Side-chain swaps in a minibinder against a RiboL-PSP-HEPN domain protein

The binder covers a mostly helical surface, where charged side chains lie among hydrophobic patches, on a RiboL-PSP-HEPN domain-containing protein from Alphaproteobacteria. It is 82 residues long and meets this target with two helices.

Target sequence: MQHSIESRQRKLDTFFGRANAVKDDELKSDMARYGIVLVCGYVERCVEVIILDRLTTRAQPQVLQFIKTHFKKGTNYDCEAICQLLIRFDQAWSNAFRTTIEANEQWEASLTSAYAIRNSIAHGGEGNKGLPGVEAFYSDCKSIVAALIEATKK

Starting binder: LLLLEFRYEDLEATLEMYEYVLRKVRGVVRDLEGLGVRGQEYQFFKDIEKIAAGKVRAARREMRETRRAIRRARRRARRASQ

The predicted pose of the binder on its target:
Amino acid sequence: MQHSIESRQRKLDTFFGRANAVKDDELKSDMARYGIVLVCGYVERCVEVIILDRLTTRAQPQVLQFIKTHFKKGTNYDCEAICQLLIRFDQAWSNAFRTTIEANEQWEASLTSAYAIRNSIAHGGEGNKGLPGVEAFYSDCKSIVAALIEATKK
Amino acid sequence: LLLLEFRYEDLEATLEMYEYVLRKVRGVVRDLEGLGVRGQEYQFFKDIEKIAAGKVRAARREMRETRRAIRRARRRARRASQ
């Protein structure tokens, strides 16, 4: 699980490296817009993989039906949504994750902003975040994923 | 074109993640089948296997579609440069 998450992180690092090397302002702006989509997808796929991996080591059939419904709907996983998901599996997971997130409020703000911008882009909006801002969101999202991995170890 | 290539790489990463989960759960299912276990725990892991396999199939399908789109975009780019 951690190896595949790290492999995905390296690909995203490469994307931002290439985006930063672009000299054309319009193309760089287009890459920043796509970067938002990639960052949101990164969080969503990591939440799915982490939870499915942990469920493979726990036999909790009554929770499986909820997970099937949740993943099929493509739920946006902001920090509060992640906490509510974790409660259904293990209160200790949710408590640990929430404690870490509450100590780092900027992370939650960054993820919420990333989802809001992606939603704006999906409705034909412009998405006015420059590449450095998108990279800052990505950094905070990496921290959120690490917090989720740590909180679910127990 | 460039954004399509990034989408393909993103789908590759997604496939790798889901293939990991699928391999892990299939190992558990194989072990349970070897023991003759078919109860509630077995069905739980079979359901996870089904979810993971579906996500693998969906990612592979999207990769094929994206590859076709990349080929079309490359042809258009070559014609525009003539």

All structures and binding changes here come from a computer model that judges predicted interfaces, and none is measured. Each mutant is made from the best design so far and compared with it.

1. Q: What happens when binder Phe45, in helix 2, is swapped to Arg? A: Predicted binding is greatly improved. The ring rests on target Thr56, whereas arginine hydrogen-bonds to the backbone of target Thr56 and Thr57. This helix end probably suits a hydrogen-bond donor better than a nonpolar ring. The swap is carried forward.

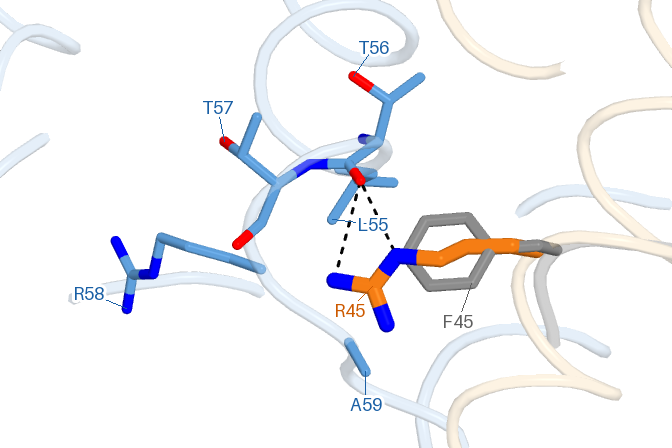
Phe45 (gray) to Arg (orange), with target residues Leu55 through Ala59 in blue. Throughout, dashed lines are the polar contacts of just the one model drawn; the text counts only contacts that most of the models share.

2. Q: How does Asp10 to Asn, in binder helix 1, fare? A: It ranks far lower. Aspartate forms a salt bridge with target Arg8 and touches target Leu38, while the mutant cannot be placed reliably. Asparagine is similar in size, which points to the lost charge.

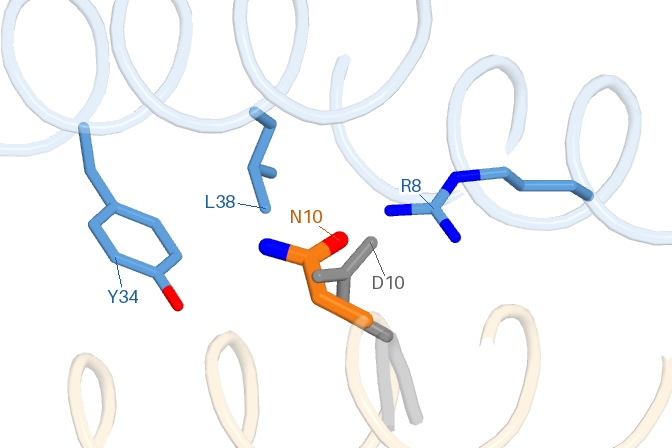
Asp10 to Asn, overlaid on the earlier pose beside target Arg8, Tyr34 and Leu38.

3. Q: What follows from Phe6 to Gly, early in binder helix 1? A: Predicted affinity decreases sharply. The ring lies against target Phe15, Arg18 and Met31, and no dependable complex emerges without it. Glycine presumably leaves this patch uncovered and may also loosen the helix.

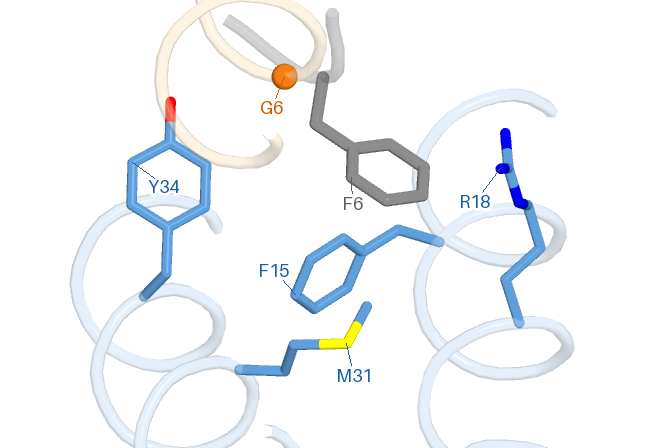
Phe6 to Gly, overlaid on the earlier pose near target Phe15, Arg18 and Met31.

4. Q: What does Lys24 to Leu do in binder helix 1? A: Predicted binding is much weaker. Lysine lies along target Asp53 and forms a salt bridge with it. The mutant's placement is uncertain, but leucine cannot supply that charge pairing, a likely cause.

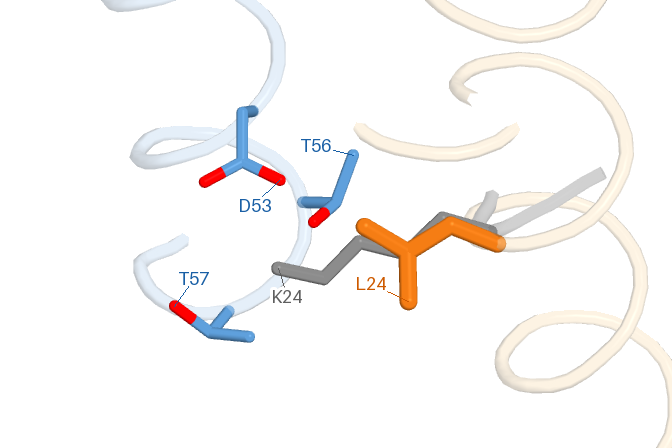
Lys24 to Leu, overlaid on the earlier pose near target Asp53, Thr56 and Thr57.

5. Q: Where does Asp47 to Phe, in binder helix 2, rank? A: Far lower. Aspartate touches target Leu64, and the ring reaches target Lys68 as well. Other contacts appear, but binder Phe44 leaves target Pro61 and binder Ile51 leaves target Lys68. The bulk may disturb its neighbors, or an acid may better suit the nearby lysine.

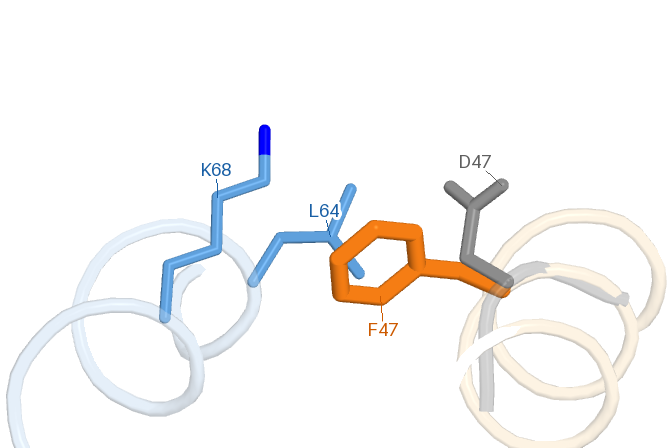
Asp47 to Phe, with target Leu64 and Lys68.

6. Q: What comes of Met17 to Glu, midway along binder helix 1? A: Predicted binding is greatly reduced. Methionine nestles among target Ser4, Arg8, Arg45, Cys46 and Val49. Glutamate gains a salt bridge to target Arg8 but loses target Arg45 and Cys46, and binder Val21 parts from target Val49. The charge pair apparently cannot repay the lost packing.

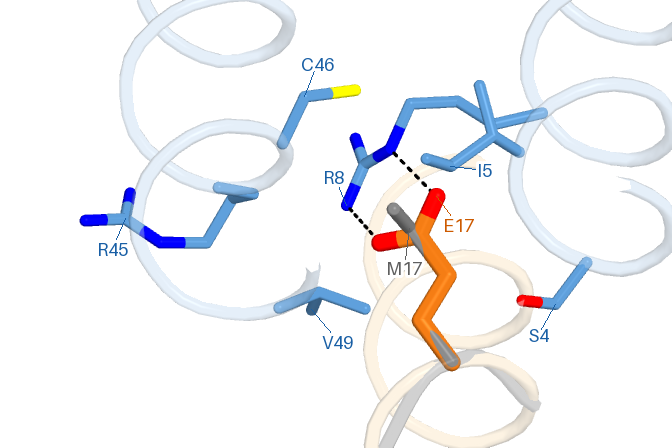
Met17 to Glu, among target Ser4, Arg8, Arg45, Cys46 and Val49.

7. Q: And binder Met17 to Lys? A: This mutant ranks far lower, with no trustworthy bound arrangement. Lysine is long and flexible like methionine, but it would bring a positive charge close to target Arg8 and Arg45, which probably repel it.

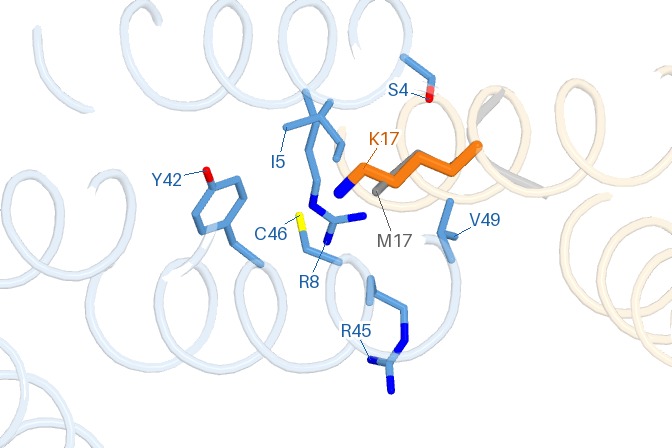
Met17 to Lys, overlaid on the earlier pose near target Arg8, Arg45 and Val49.

8. Q: How does binder Phe6 to Ala compare? A: Predicted binding is much weaker, and the complex is not reliably modelled. Alanine favors helices yet fares poorly, as glycine does, suggesting that what matters is the ring's reach to target Phe15, Arg18 and Met31.

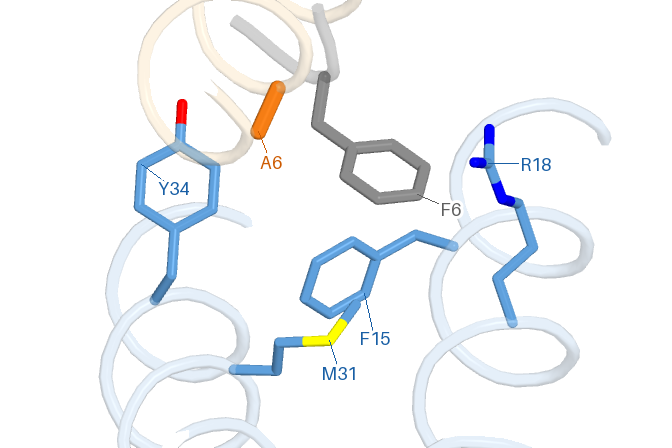
Phe6 to Ala, overlaid on the earlier pose near target Phe15, Arg18 and Met31.

9. Q: What is the effect of Tyr20 to Trp in binder helix 1? A: Predicted affinity decreases steeply. Tyrosine touches target Met1 and Asp53, hydrogen-bonding to the former's backbone and to the latter. The mutant finds no convincing placement, perhaps because tryptophan is bulkier and lacks the hydroxyl.

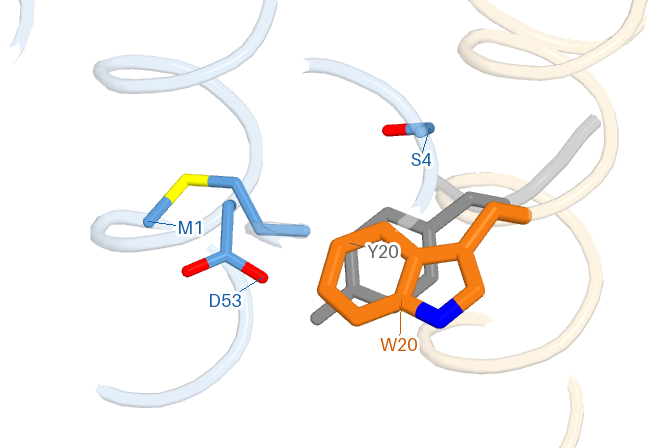
Tyr20 to Trp, overlaid on the earlier pose near target Met1, Ser4 and Asp53.

10. Q: What about Arg7 to Leu in binder helix 1? A: Predicted binding is essentially unchanged. Arginine only grazes target Tyr34, and leucine hydrogen-bonds to it through the backbone, which needs no particular side chain. Binder Phe6 gains contact with target Tyr34, while binder Leu2 loses target Met31. The binder keeps Arg7.

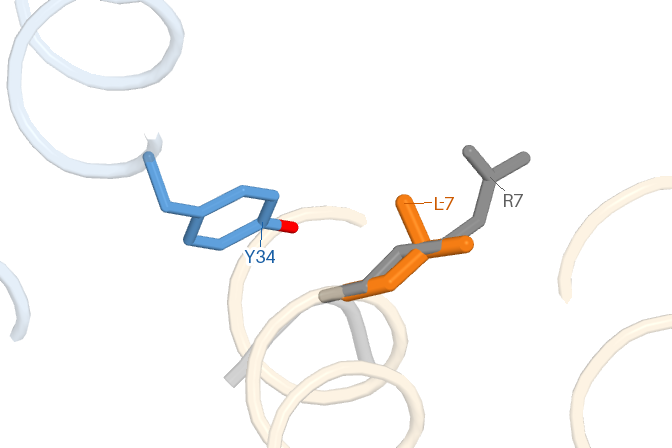
Arg7 to Leu, beside target Tyr34.

11. Q: How does Ala13 to Lys, in binder helix 1, turn out? A: It ranks far lower. Alanine fits against target Arg8 and Lys11, whereas the mutant has no well-defined position on the target. A long, positive side chain probably crowds and repels both residues.

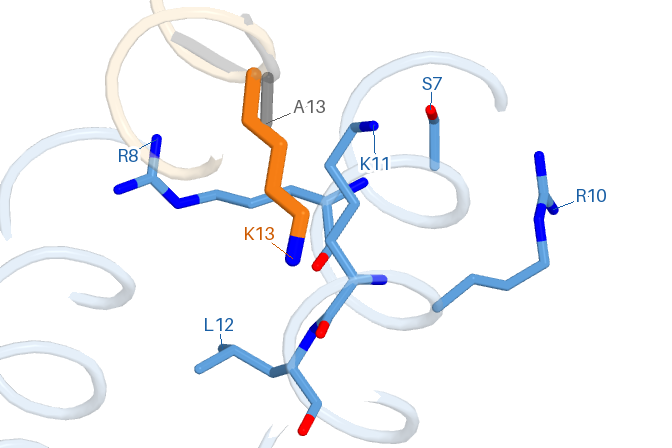
Ala13 to Lys, overlaid on the earlier pose near target Ser7, Arg8 and Lys11.

12. Q: What does Glu41 to Trp bring to binder helix 2? A: Predicted binding is greatly reduced. Glutamate touches Ala59 in a target loop. Tryptophan also reaches target Pro61, which binder Phe44 loses, and contacts are gained elsewhere. These shifts do not clearly explain so large a drop.

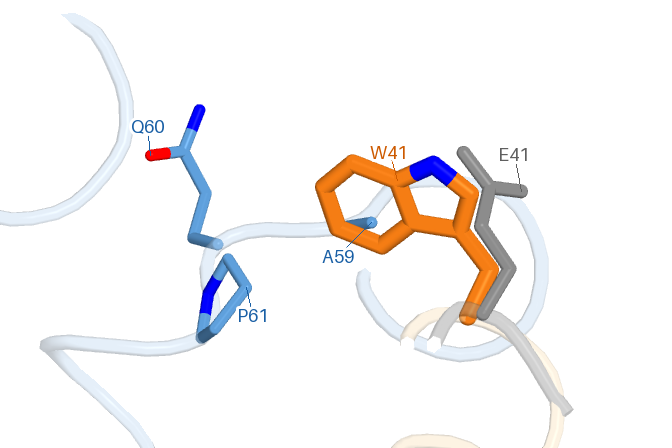
Glu41 to Trp, with target Ala59, Gln60 and Pro61.

13. Q: What happens with binder Met17 to Asp? A: Predicted affinity decreases greatly. Aspartate hydrogen-bonds to target Ser4, forms a salt bridge with target Arg8 and still touches target Val49, but gives up methionine's contacts with target Arg45 and Cys46. Together with glutamate and lysine, it suggests that this site prefers nonpolar packing to either charge.

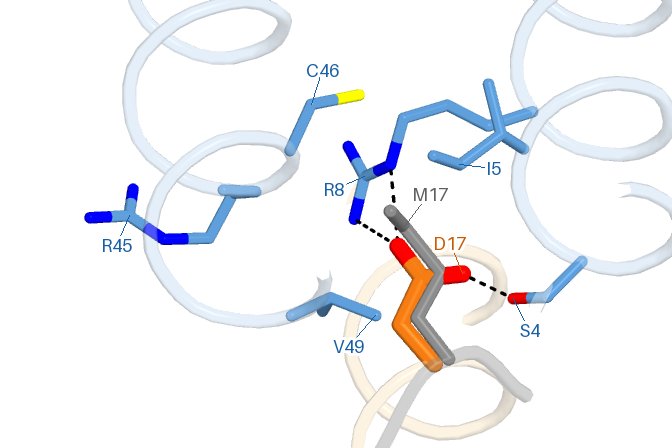
Met17 to Asp, among target Ser4, Arg8, Arg45, Cys46 and Val49.

14. Q: How does Glu9 to Met, in binder helix 1, fare? A: Predicted binding is stronger. Glutamate hardly meets target Lys11, while methionine lies against it, plausibly along its hydrocarbon stem. That lysine's salt bridge moves from binder Glu12 to Glu16, and binder Phe6 gains target Tyr34. Met9 joins the best design so far.

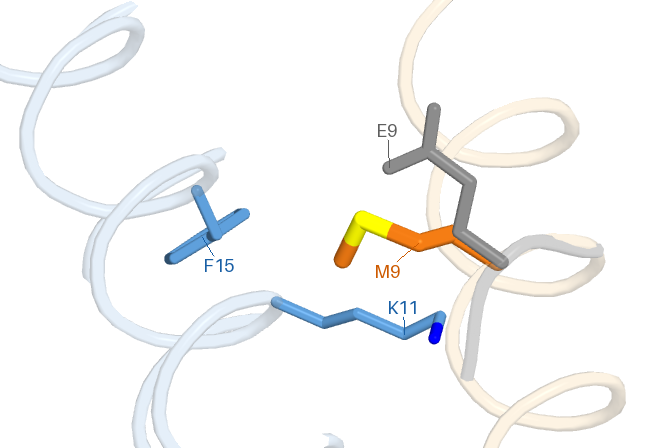
Glu9 to Met, with target Lys11 and Phe15.

15. Q: Where does Gln43 to Arg, in binder helix 2, rank? A: About level with the best design so far. Neither side chain makes lasting contact with the target, which probably accounts for the indifference. The binder keeps Gln43.

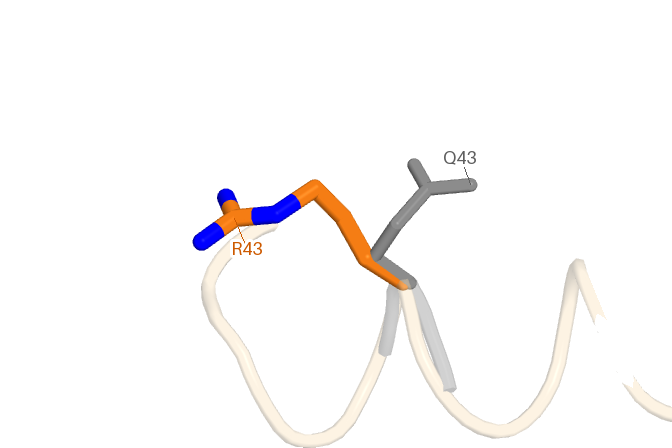
Gln43 to Arg, with no target residue near enough to draw.

16. Q: What comes of binder Asp47 to Glu? A: Predicted affinity increases. Aspartate touches only target Leu64, while glutamate also reaches target Ile67 and Lys68. Binder Glu41 gains target Pro61, and binder Ile48 gains target Leu52. The extra methylene seems to add reach while keeping the charge that phenylalanine lacks. The swap is kept.

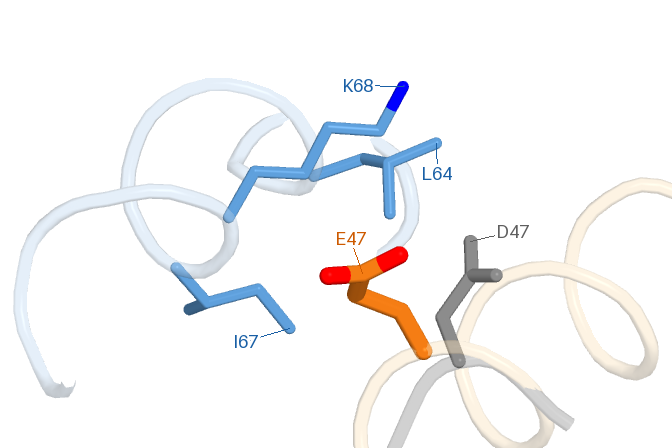
Asp47 to Glu, with target Leu64, Ile67 and Lys68.

The best design overall combines Phe45 to Arg, Glu9 to Met and Asp47 to Glu, and ranks far higher than the start.

Final binder: LLLLEFRYMDLEATLEMYEYVLRKVRGVVRDLEGLGVRGQEYQFRKEIEKIAAGKVRAARREMRETRRAIRRARRRARRASQ

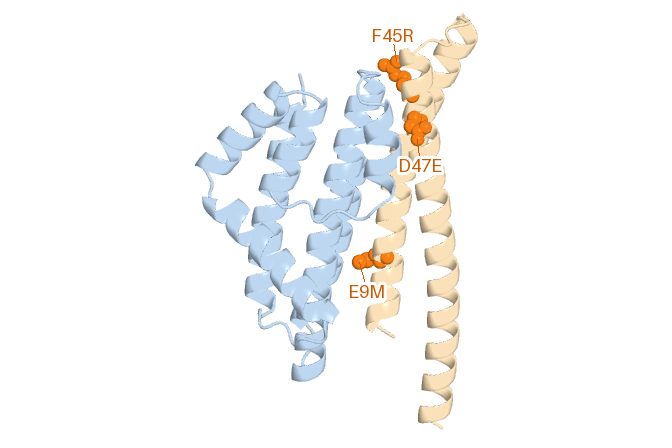
The final complex, with the target pale blue, the binder pale orange and the changed side chains as orange spheres.

On binder helix 1, the predictions favor an aromatic ring at position 6 for the patch around target Phe15 and Met31, and methionine at 9 and 17 for packing. They favor an acid at 10 facing target Arg8, a small residue at 13, and tyrosine at 20 with lysine at 24 to engage target Asp53. On helix 2, they favor arginine at 45 to bond with the target backbone and the longer acid at 47. Binder Phe44, though never varied, lies broadly across the neighboring target loop.

The predictions argue against shrinking binder position 6, removing the charge at 10 or 24, adding charge at 17 or lysine at 13, and placing tryptophan at 20 or 41 or phenylalanine at 47. Positions 7 and 43 tolerate the swaps tried. A new salt bridge or added contact does not by itself improve predicted binding, so weigh it against what the old side chain provides.